# Reshaping a minibinder for a DUF3168 protein

The target was the DUF3168 domain-containing protein of Mycetocola reblochoni.

Target sequence: MVNVEAALVQYLNGTGVVQAFTDVPADRPAQFVTVERTGGALSSVVRDQVSLAVQVWGGTRYEASELALTVRDTITRSVFNIPGFARVRVEGLYNFPDPDSKQARYQLTVEVIARADY

Starting binder: SKAAKLALKALIKFILYAIREISDEEYDYRRKRARLAAALRGLPGPPGPPGGPPPGPEERRIRRLIANADREILKLARMKNRMKRMLKRARA

Predicted structure:
Amino acid sequence: MVNVEAALVQYLNGTGVVQAFTDVPADRPAQFVTVERTGGALSSVVRDQVSLAVQVWGGTRYEASELALTVRDTITRSVFNIPGFARVRVEGLYNFPDPDSKQARYQLTVEVIARADY
Amino acid sequence: SKAAKLALKALIKFILYAIREISDEEYDYRRKRARLAAALRGLPGPPGPPGGPPPGPEERRIRRLIANADREILKLARMKNRMKRMLKRARA
């Protein structure tokens, strides 16, 4: 069973494009990404369908939007870098500022189809 | 009995669902493999001759991913064949 959150975070960190986390770190880098599983269909046979929210934080709104485009392209290529990812699709990209800190943030909605064993 | 007929119908529905899920995963891995194979052919230069320099790290990486996809496709094909045999027995 592939932990899709962990695999994507490890991949993003490995690319050097941006620092990635599963939770907002206490000491926030100037720009960073968080990856959170938001759902997915139960896959009980061979197929794990996972929905992710990928949040791209920091800088000005423009800088966050530019980084979000780069992160989108990087995530799209993850299927060719992660053995357990059968398919990856970025379904959306939109402005999503953090209401608490007012920090600039964009959200990517991502679907991953991963190999599951049962 | 009525209970036995219901259990058989449920088994058949599950087997059909499993065959569809296995087929979808196999299709996704075959598509991934095709894209990896295209990426391999697009690398600079042909594969080295015997005794020449070893393949570069990008070629090795792509070949490992192709090998993984081939293993998954084979596993999925074997599972699908088992499900098809179960379906035949359930319908007999």
């Amino acid at each position: 069973m592939v932990n899709v959150e962990a695999a994507l975070v490890q991949y993003l960190n490995g690319t050097g494009v941006v620092q990635a986390f599963t939770d907002v770190p206490a000491d926030r880098p100037a720009q960073f990404v968080t990856v959170e599983r938001t759902g997915g269909a139960l896959s009980s046979v061979v197929r794990d369908q996972v929905s992710l929210a990928v949040q791209v934080w920091g800088g000005t709104r423009y800088e966050a939007s530019e980084l979000a485009l780069t992160v989108r392209d990087t995530i799209t290529r993850s299927v060719f870098n992660i053995p357990g990812f059968a398919r990856v699709r970025v379904e959306g990209l939109y402005n999503f500022p953090d209401p608490d800190s007012k920090q600039a943030r964009y959200q990517l909605t991502v679907e991953v189809i991963a190999r599951a064993d049962y | 009995s009525k209970a036995a007929k219901l259990a058989l119908k449920a088994l058949i529905k599950f087997i059909l669902y499993a065959i569809r899920e296995i087929s979808d995963e196999e299709y996704d891995y075959r598509r991934k493999r095709a894209r990896l194979a295209a990426a391999l052919r697009g690398l600079p230069g042909p594969p080295g001759p015997p005794g020449g320099p070893p393949p570069g790290p990008e070629e090795r990486r792509i070949r490992r991913l192709i090998a993984n996809a081939d293993r998954e496709i084979l596993k999925l094909a074997r599972m699908k064949n088992r499900m098809k045999r179960m379906l035949k027995r359930a319908r007999a």

Every structure and binding outcome here was predicted by computation, not measured.

## 1. R61->K

Binder R61, on the second helix, hydrogen-bonded to target N81 and the backbone of target F80. Under R61->K, predicted binding was preserved. Lysine kept only the N81 bond, suggesting that the other was dispensable. The starting binder remained the working design.

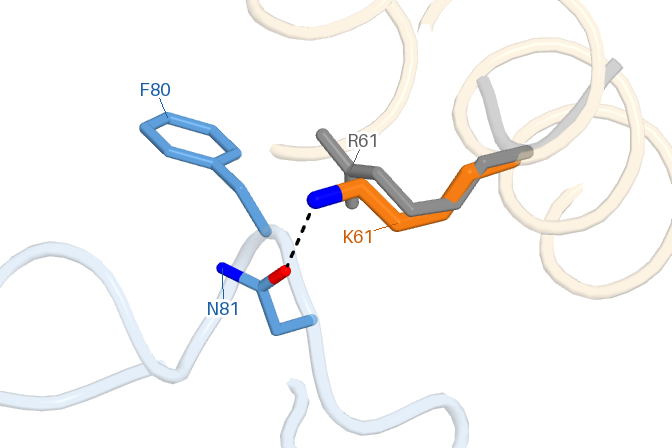
R61->K beside target F80 and N81, with the old side chain gray, the new one orange and target residues blue. Dashes in these pictures mark polar contacts in a single prediction; a bond that most other predictions lack is treated as absent in the text.

## 2. Y17->I, R35->F, N68->W

Binder Y17, R35 and N68 rested against target V45, F80 and P83, respectively. Modeled binding after these swaps remained comparable, and none was kept. F35 and W68 retained their partners, while I17 had no steady contact. Opposing effects may have canceled out.

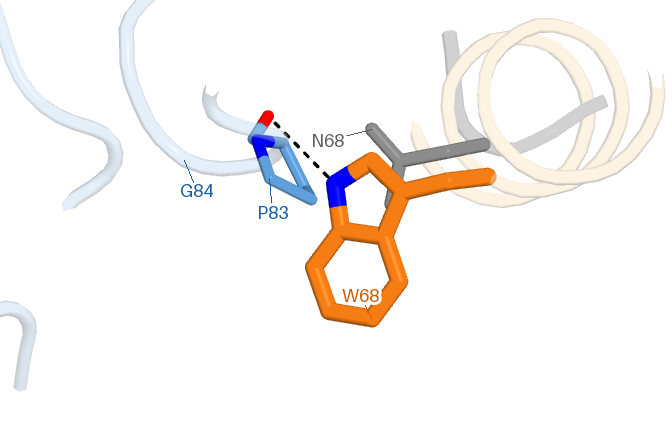
N68->W beside target P83 and G84.

## 3. D28->W, Y29->T, L65->Y

Binder D28 formed salt bridges with target R47 and R87, Y29 bonded to the target's P83 backbone, and L65 touched target N81 and P83. With these swaps, binding dropped sharply, per the model. No reliable bound structure emerged, so lost polar contacts and added bulk were only possible causes.

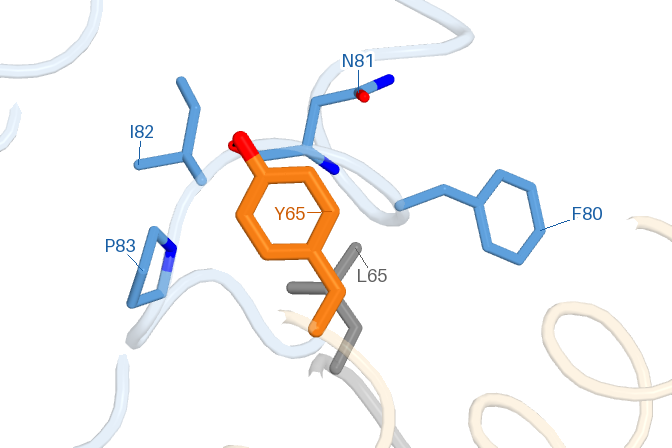
L65->Y beside target F80 through P83.

## 4. E25->W, D28->Y, R61->H

The binder's acidic E25 and D28 both paired with target R47, while its R61 bonded to target F80 and N81. Predicted binding was greatly diminished by these swaps. The mutant could not be placed with confidence; two aromatic rings may have crowded the target's arginines.

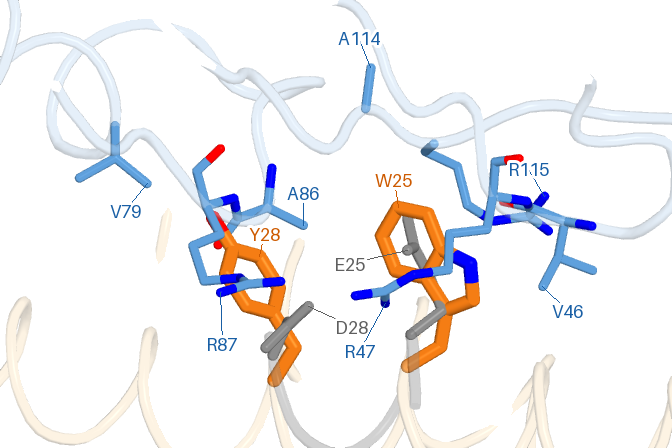
E25->W and D28->Y, overlaid on the earlier pose, near target R47, R87 and R115.

## 5. E21->D, E25->I, L65->R

Binder E21 grazed target S43 and V45 through R47, E25 lay against target V46, R47 and R115, and L65 met target N81 and P83. This mutant was predicted to be about level with the working design and was set aside.

D21 hydrogen-bonded to target S43 and S44, and R65 to target F80 and N81. These gains may have been offset by the loss of E25's salt bridge and of packing against target V45.

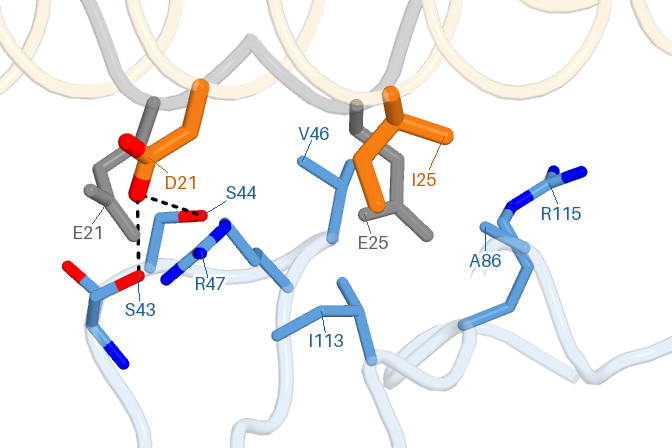
E25->I and E21->D near target S43, S44, R47 and R115.

## 6. N68->W

Binder N68 sat against target P83. Under N68->W alone, predicted binding was impaired. Tryptophan still touched that proline, but other binder residues lost contacts with target R47, N81 and R115, perhaps displaced by its bulk. The companion swaps in mutant 2 had apparently compensated for this cost.

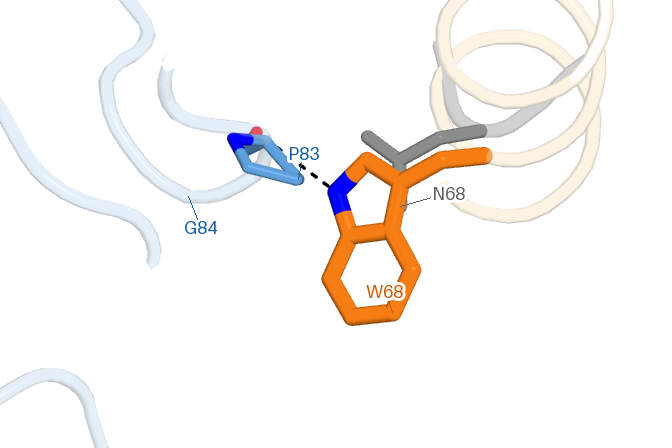
N68->W next to target P83 and G84.

## 7. Y17->E, N68->H, M79->A

Binder Y17 and M79 covered target V45 and V46, and N68 met target P83. Computed binding after these swaps deteriorated markedly. H68 added a bond to the proline's backbone, but neither E17 nor A79 held a steady contact. Uncovering the two valines plausibly outweighed that bond.

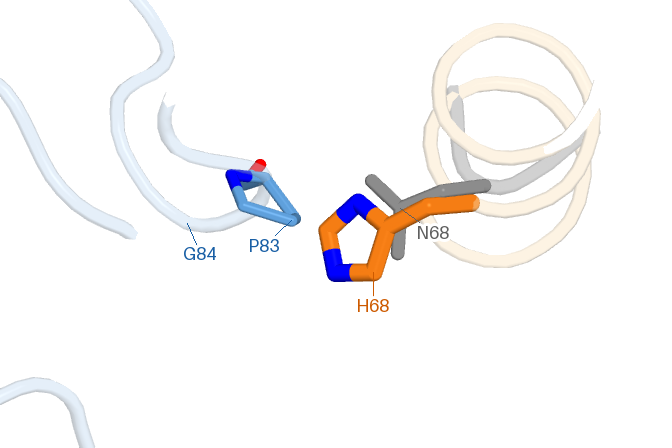
N68->H beside target P83 and G84.

## 8. L65->W

Binder L65 leaned on N81 and P83 in a target loop. With L65->W, modeled binding dropped. Tryptophan reached target F80 and bonded to its backbone but left P83, while binder Y17 and I22 came off target V45. Fitting the large ring may have shifted the whole binder.

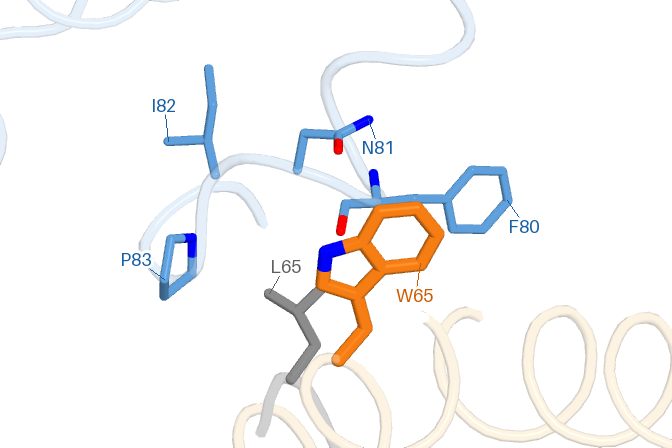
L65->W beside target F80 through P83.

## 9. E21->D, A39->M, M83->F

Binder E21 only brushed the target around V45, and neither A39 nor M83 had a steady partner. Predicted binding was enhanced by these swaps, and this mutant became the working design.

The shorter D21 hydrogen-bonded to target S44 and the backbone of V45 and V46, a natural role for a carboxylate facing a loop. M39 settled against target F80, and binder F14 gained contact with target V45, while F83 made no steady contact. No single swap could be credited, especially as E21->D had appeared in mutant 5 without a net gain.

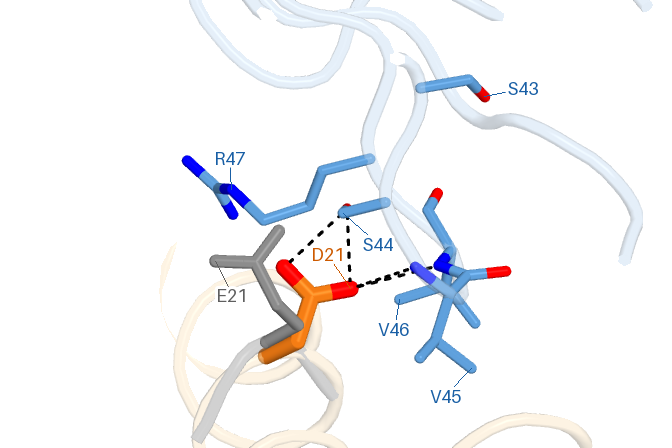
E21->D beside target S43 through R47.

## 10. E25->P, K32->A, L36->I

On the first helix, binder E25 paired with target R47, K32 bonded to the target backbone at V79, I82, P83 and F85, and L36 touched target F80. Under these swaps, predicted binding was severely impaired. No dependable pose was found. Alanine could not replace lysine's hydrogen bonds, and proline may also have disrupted the helix.

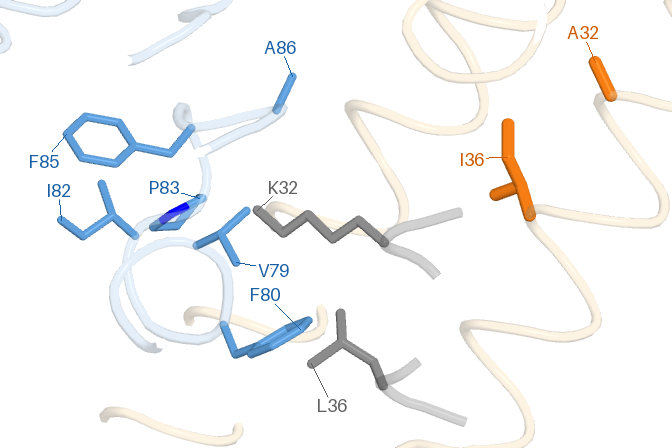
K32->A and L36->I, overlaid on the earlier pose, near target V79, F80, I82, P83 and F85.

## 11. R35->S

Binder R35 lay against target F80. Modeled binding after R35->S remained comparable, and the swap was not kept. Serine still touched the ring, suggesting that neither arginine's length nor its charge was needed.

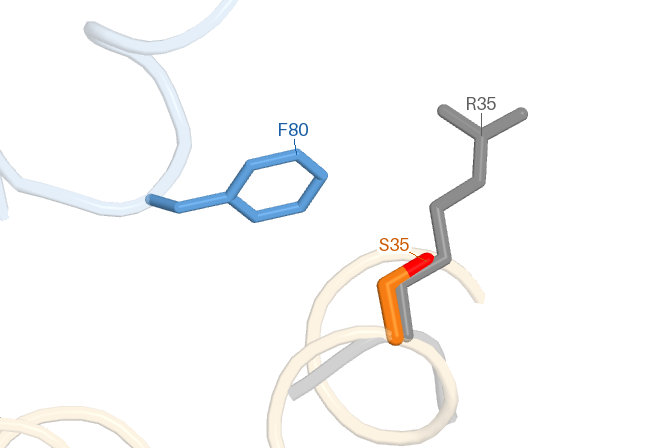
R35->S beside target F80.

## 12. I22->Q

Binder I22 nestled against target V45 and V46. With I22->Q, binding fell steeply, per the model. The bound arrangement was uncertain, but a polar amide was probably a poor substitute for a branched hydrocarbon against two valines.

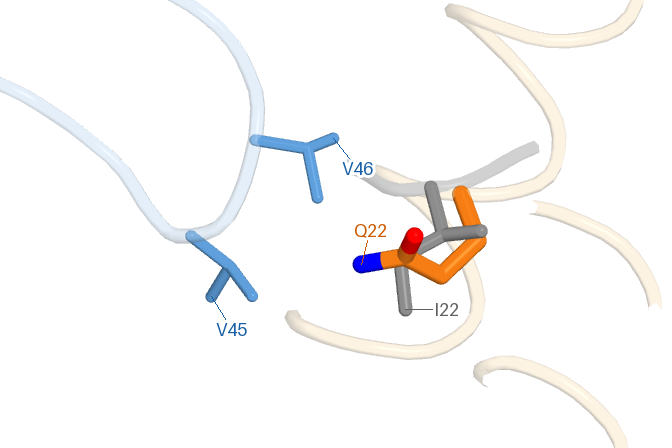
I22->Q, overlaid on the earlier pose, near target V45 and V46.

## 13. L36->H

Binder L36 pressed on target F80. Predicted binding was diminished by L36->H. Histidine kept that contact, but binder M39 and R61 lost theirs with the same residue. The more polar ring seemed to unsettle the packing around this phenylalanine.

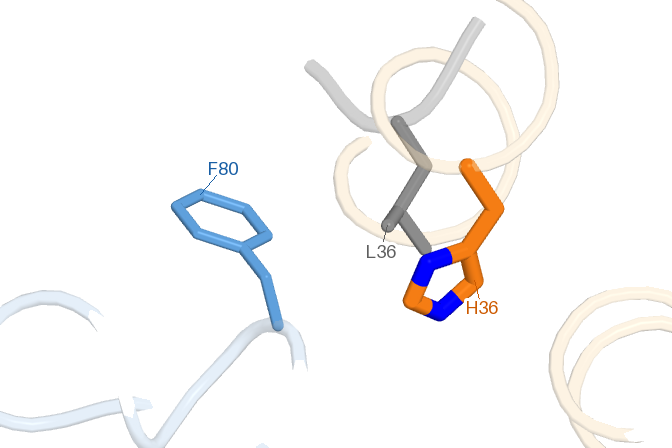
L36->H beside target F80.

## 14. E25->K, K32->G, R61->H

Binder E25 lay by target R47 and R115, while K32 and R61 bonded to the target loop around F80. This mutant was predicted to bind far more loosely than the working design. It gave no trustworthy pose. Charge repulsion at K25, the loss of K32's bonds and a helix weakened by glycine were all plausible causes.

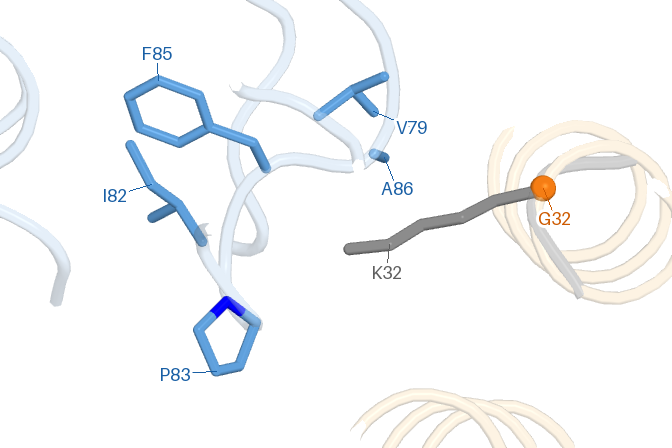
K32->G, overlaid on the earlier pose, near target V79, I82, P83 and F85.

## 15. L65->I, E72->F, K75->D

On the second helix, binder L65 touched target N81 and P83, and E72 formed a salt bridge with target R115, which K75 only skimmed. Under these swaps, computed binding was preserved, and the working design stood. I65 stayed on target P83, F72 lay against target P83 and R115, and D75 remained marginal. Aromatic packing may have made up for the salt bridge.

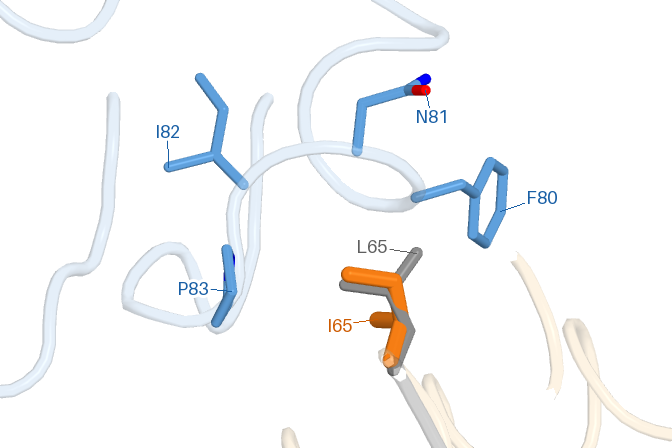
L65->I beside target F80 through P83.

## 16. I22->L, K32->Y, L76->Q

Binder I22 and L76 both touched target V46, and K32 held the backbone of the target's F80 loop. Predicted binding after these swaps deteriorated greatly. No reliable complex was available to show why. Tyrosine probably could not reproduce lysine's bonds, and the other swaps may have spoiled the packing around the valine.

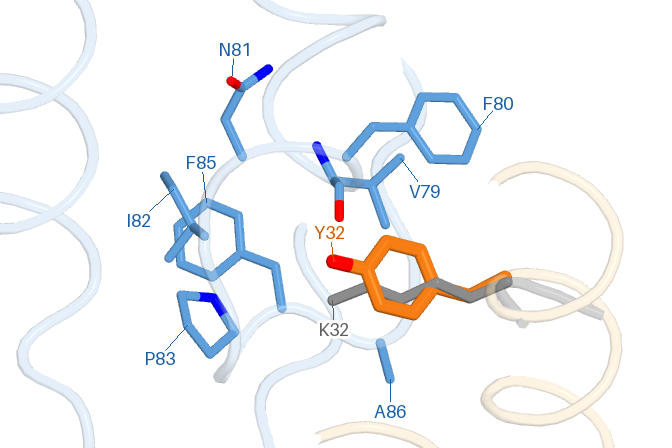
K32->Y, overlaid on the earlier pose, near target V79 through P83, F85 and A86.

## 17. Y17->Q, D28->Y, L36->E

Binder Y17 covered target S44 and V45, D28 paired with target R47, and L36 met target F80. With these swaps, modeled binding dropped sharply. Y28 bonded to target R87, but Q17 and E36 largely lost touch, and binder D21 exchanged its loop hydrogen bonds for a salt bridge with target R47. Weakening both hydrophobic patches at once probably contributed.

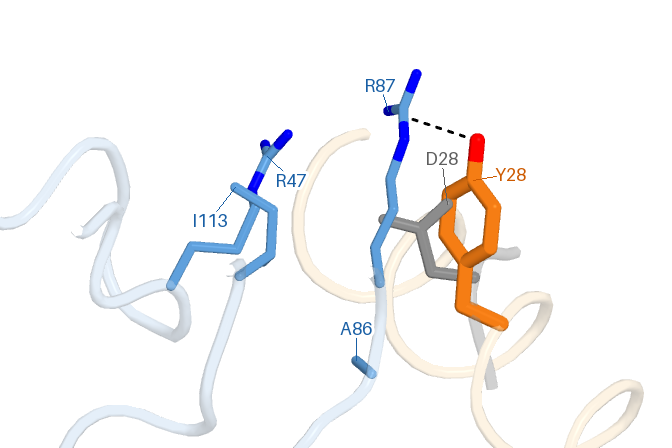
D28->Y near target R47, A86, R87 and I113.

## 18. L76->E

Binder L76 rested on target V46. Predicted binding was greatly diminished by L76->E. Glutamate left the valine and formed a salt bridge with target R115, apparently a poor trade for nonpolar packing.

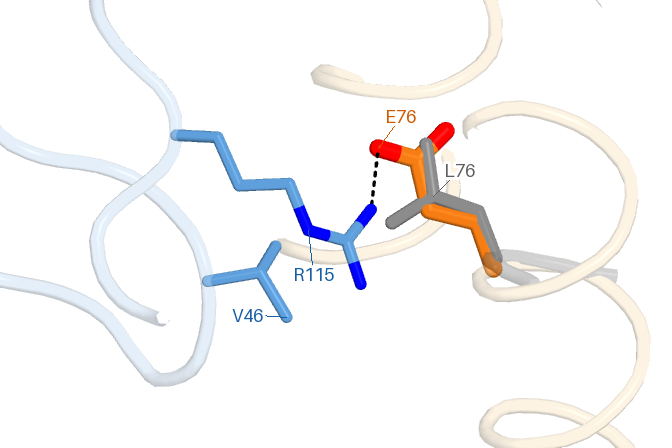
L76->E near target V46 and R115.

## 19. E25->L

Binder E25 lay against target V46, R47 and R115, with a salt bridge to R47. The E25->L mutant was predicted to bind more tightly than the working design and replaced it.

Leucine gave up the salt bridge but kept all three neighbors and added target Y118, which binder E72 and K75 now also reached. The site seemed to reward a nonpolar side chain among the valine, the tyrosine and the arginines' hydrocarbon stems. Isoleucine had brought no net gain in mutant 5, perhaps because of its shape or its companion swaps.

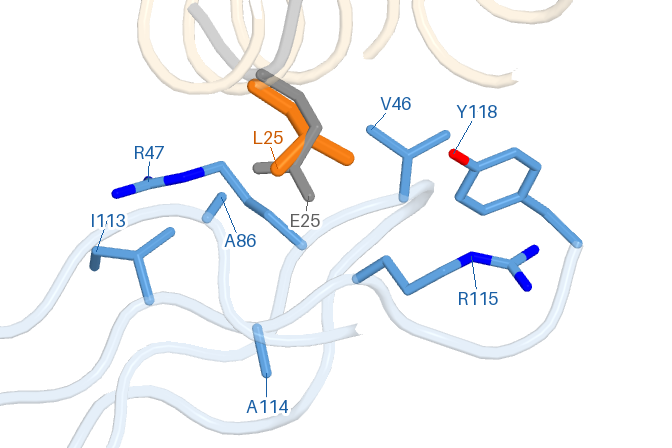
E25->L near target V46, R47, R115 and Y118.

## The final design and what the target favored

Mutant 19 was the best overall, carrying E21->D, E25->L, A39->M and M83->F. Its interface was modeled with confidence, and its predicted binding was far better than the starting binder's.

Final sequence: SKAAKLALKALIKFILYAIRDISDLEYDYRRKRARLAAMLRGLPGPPGPPGGPPPGPEERRIRRLIANADREILKLARMKNRFKRMLKRARA

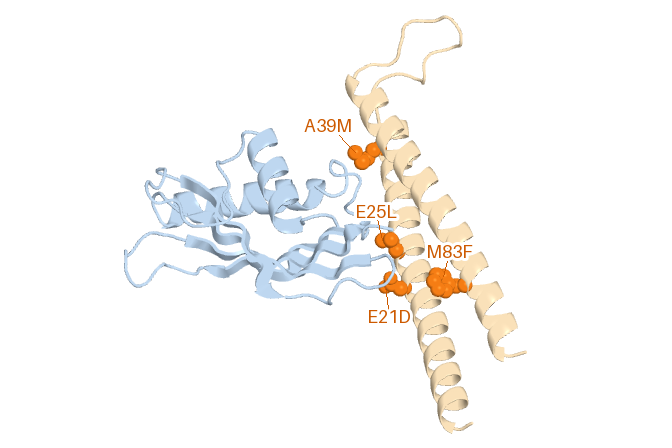
The final complex, with the target pale blue, the binder pale orange and the changed side chains as orange spheres.

The predictions favored nonpolar cover for two target patches. Around target V45 and V46, this came chiefly from binder I22, L25 and L76, each supported by a single swap. At target F80, it came from binder L36, joined by M39.

The favored polar contacts were largely to the target's backbone, with binder K32 holding the F80 loop and D21 the loop beginning at S44. Binder D28 supplied an acid for target R87. These three residues, like M39, were only ever changed alongside others, so their individual worth remained an inference. Binder positions 35 and 61 tolerated serine and lysine, respectively.

The predictions disfavored polar replacements at binder positions 22, 36 and 76, lone tryptophan swaps at 65 or 68, and every combination that removed K32 or put an aromatic ring at 28. A new hydrogen bond or salt bridge generally did not pay when it cost hydrophobic packing.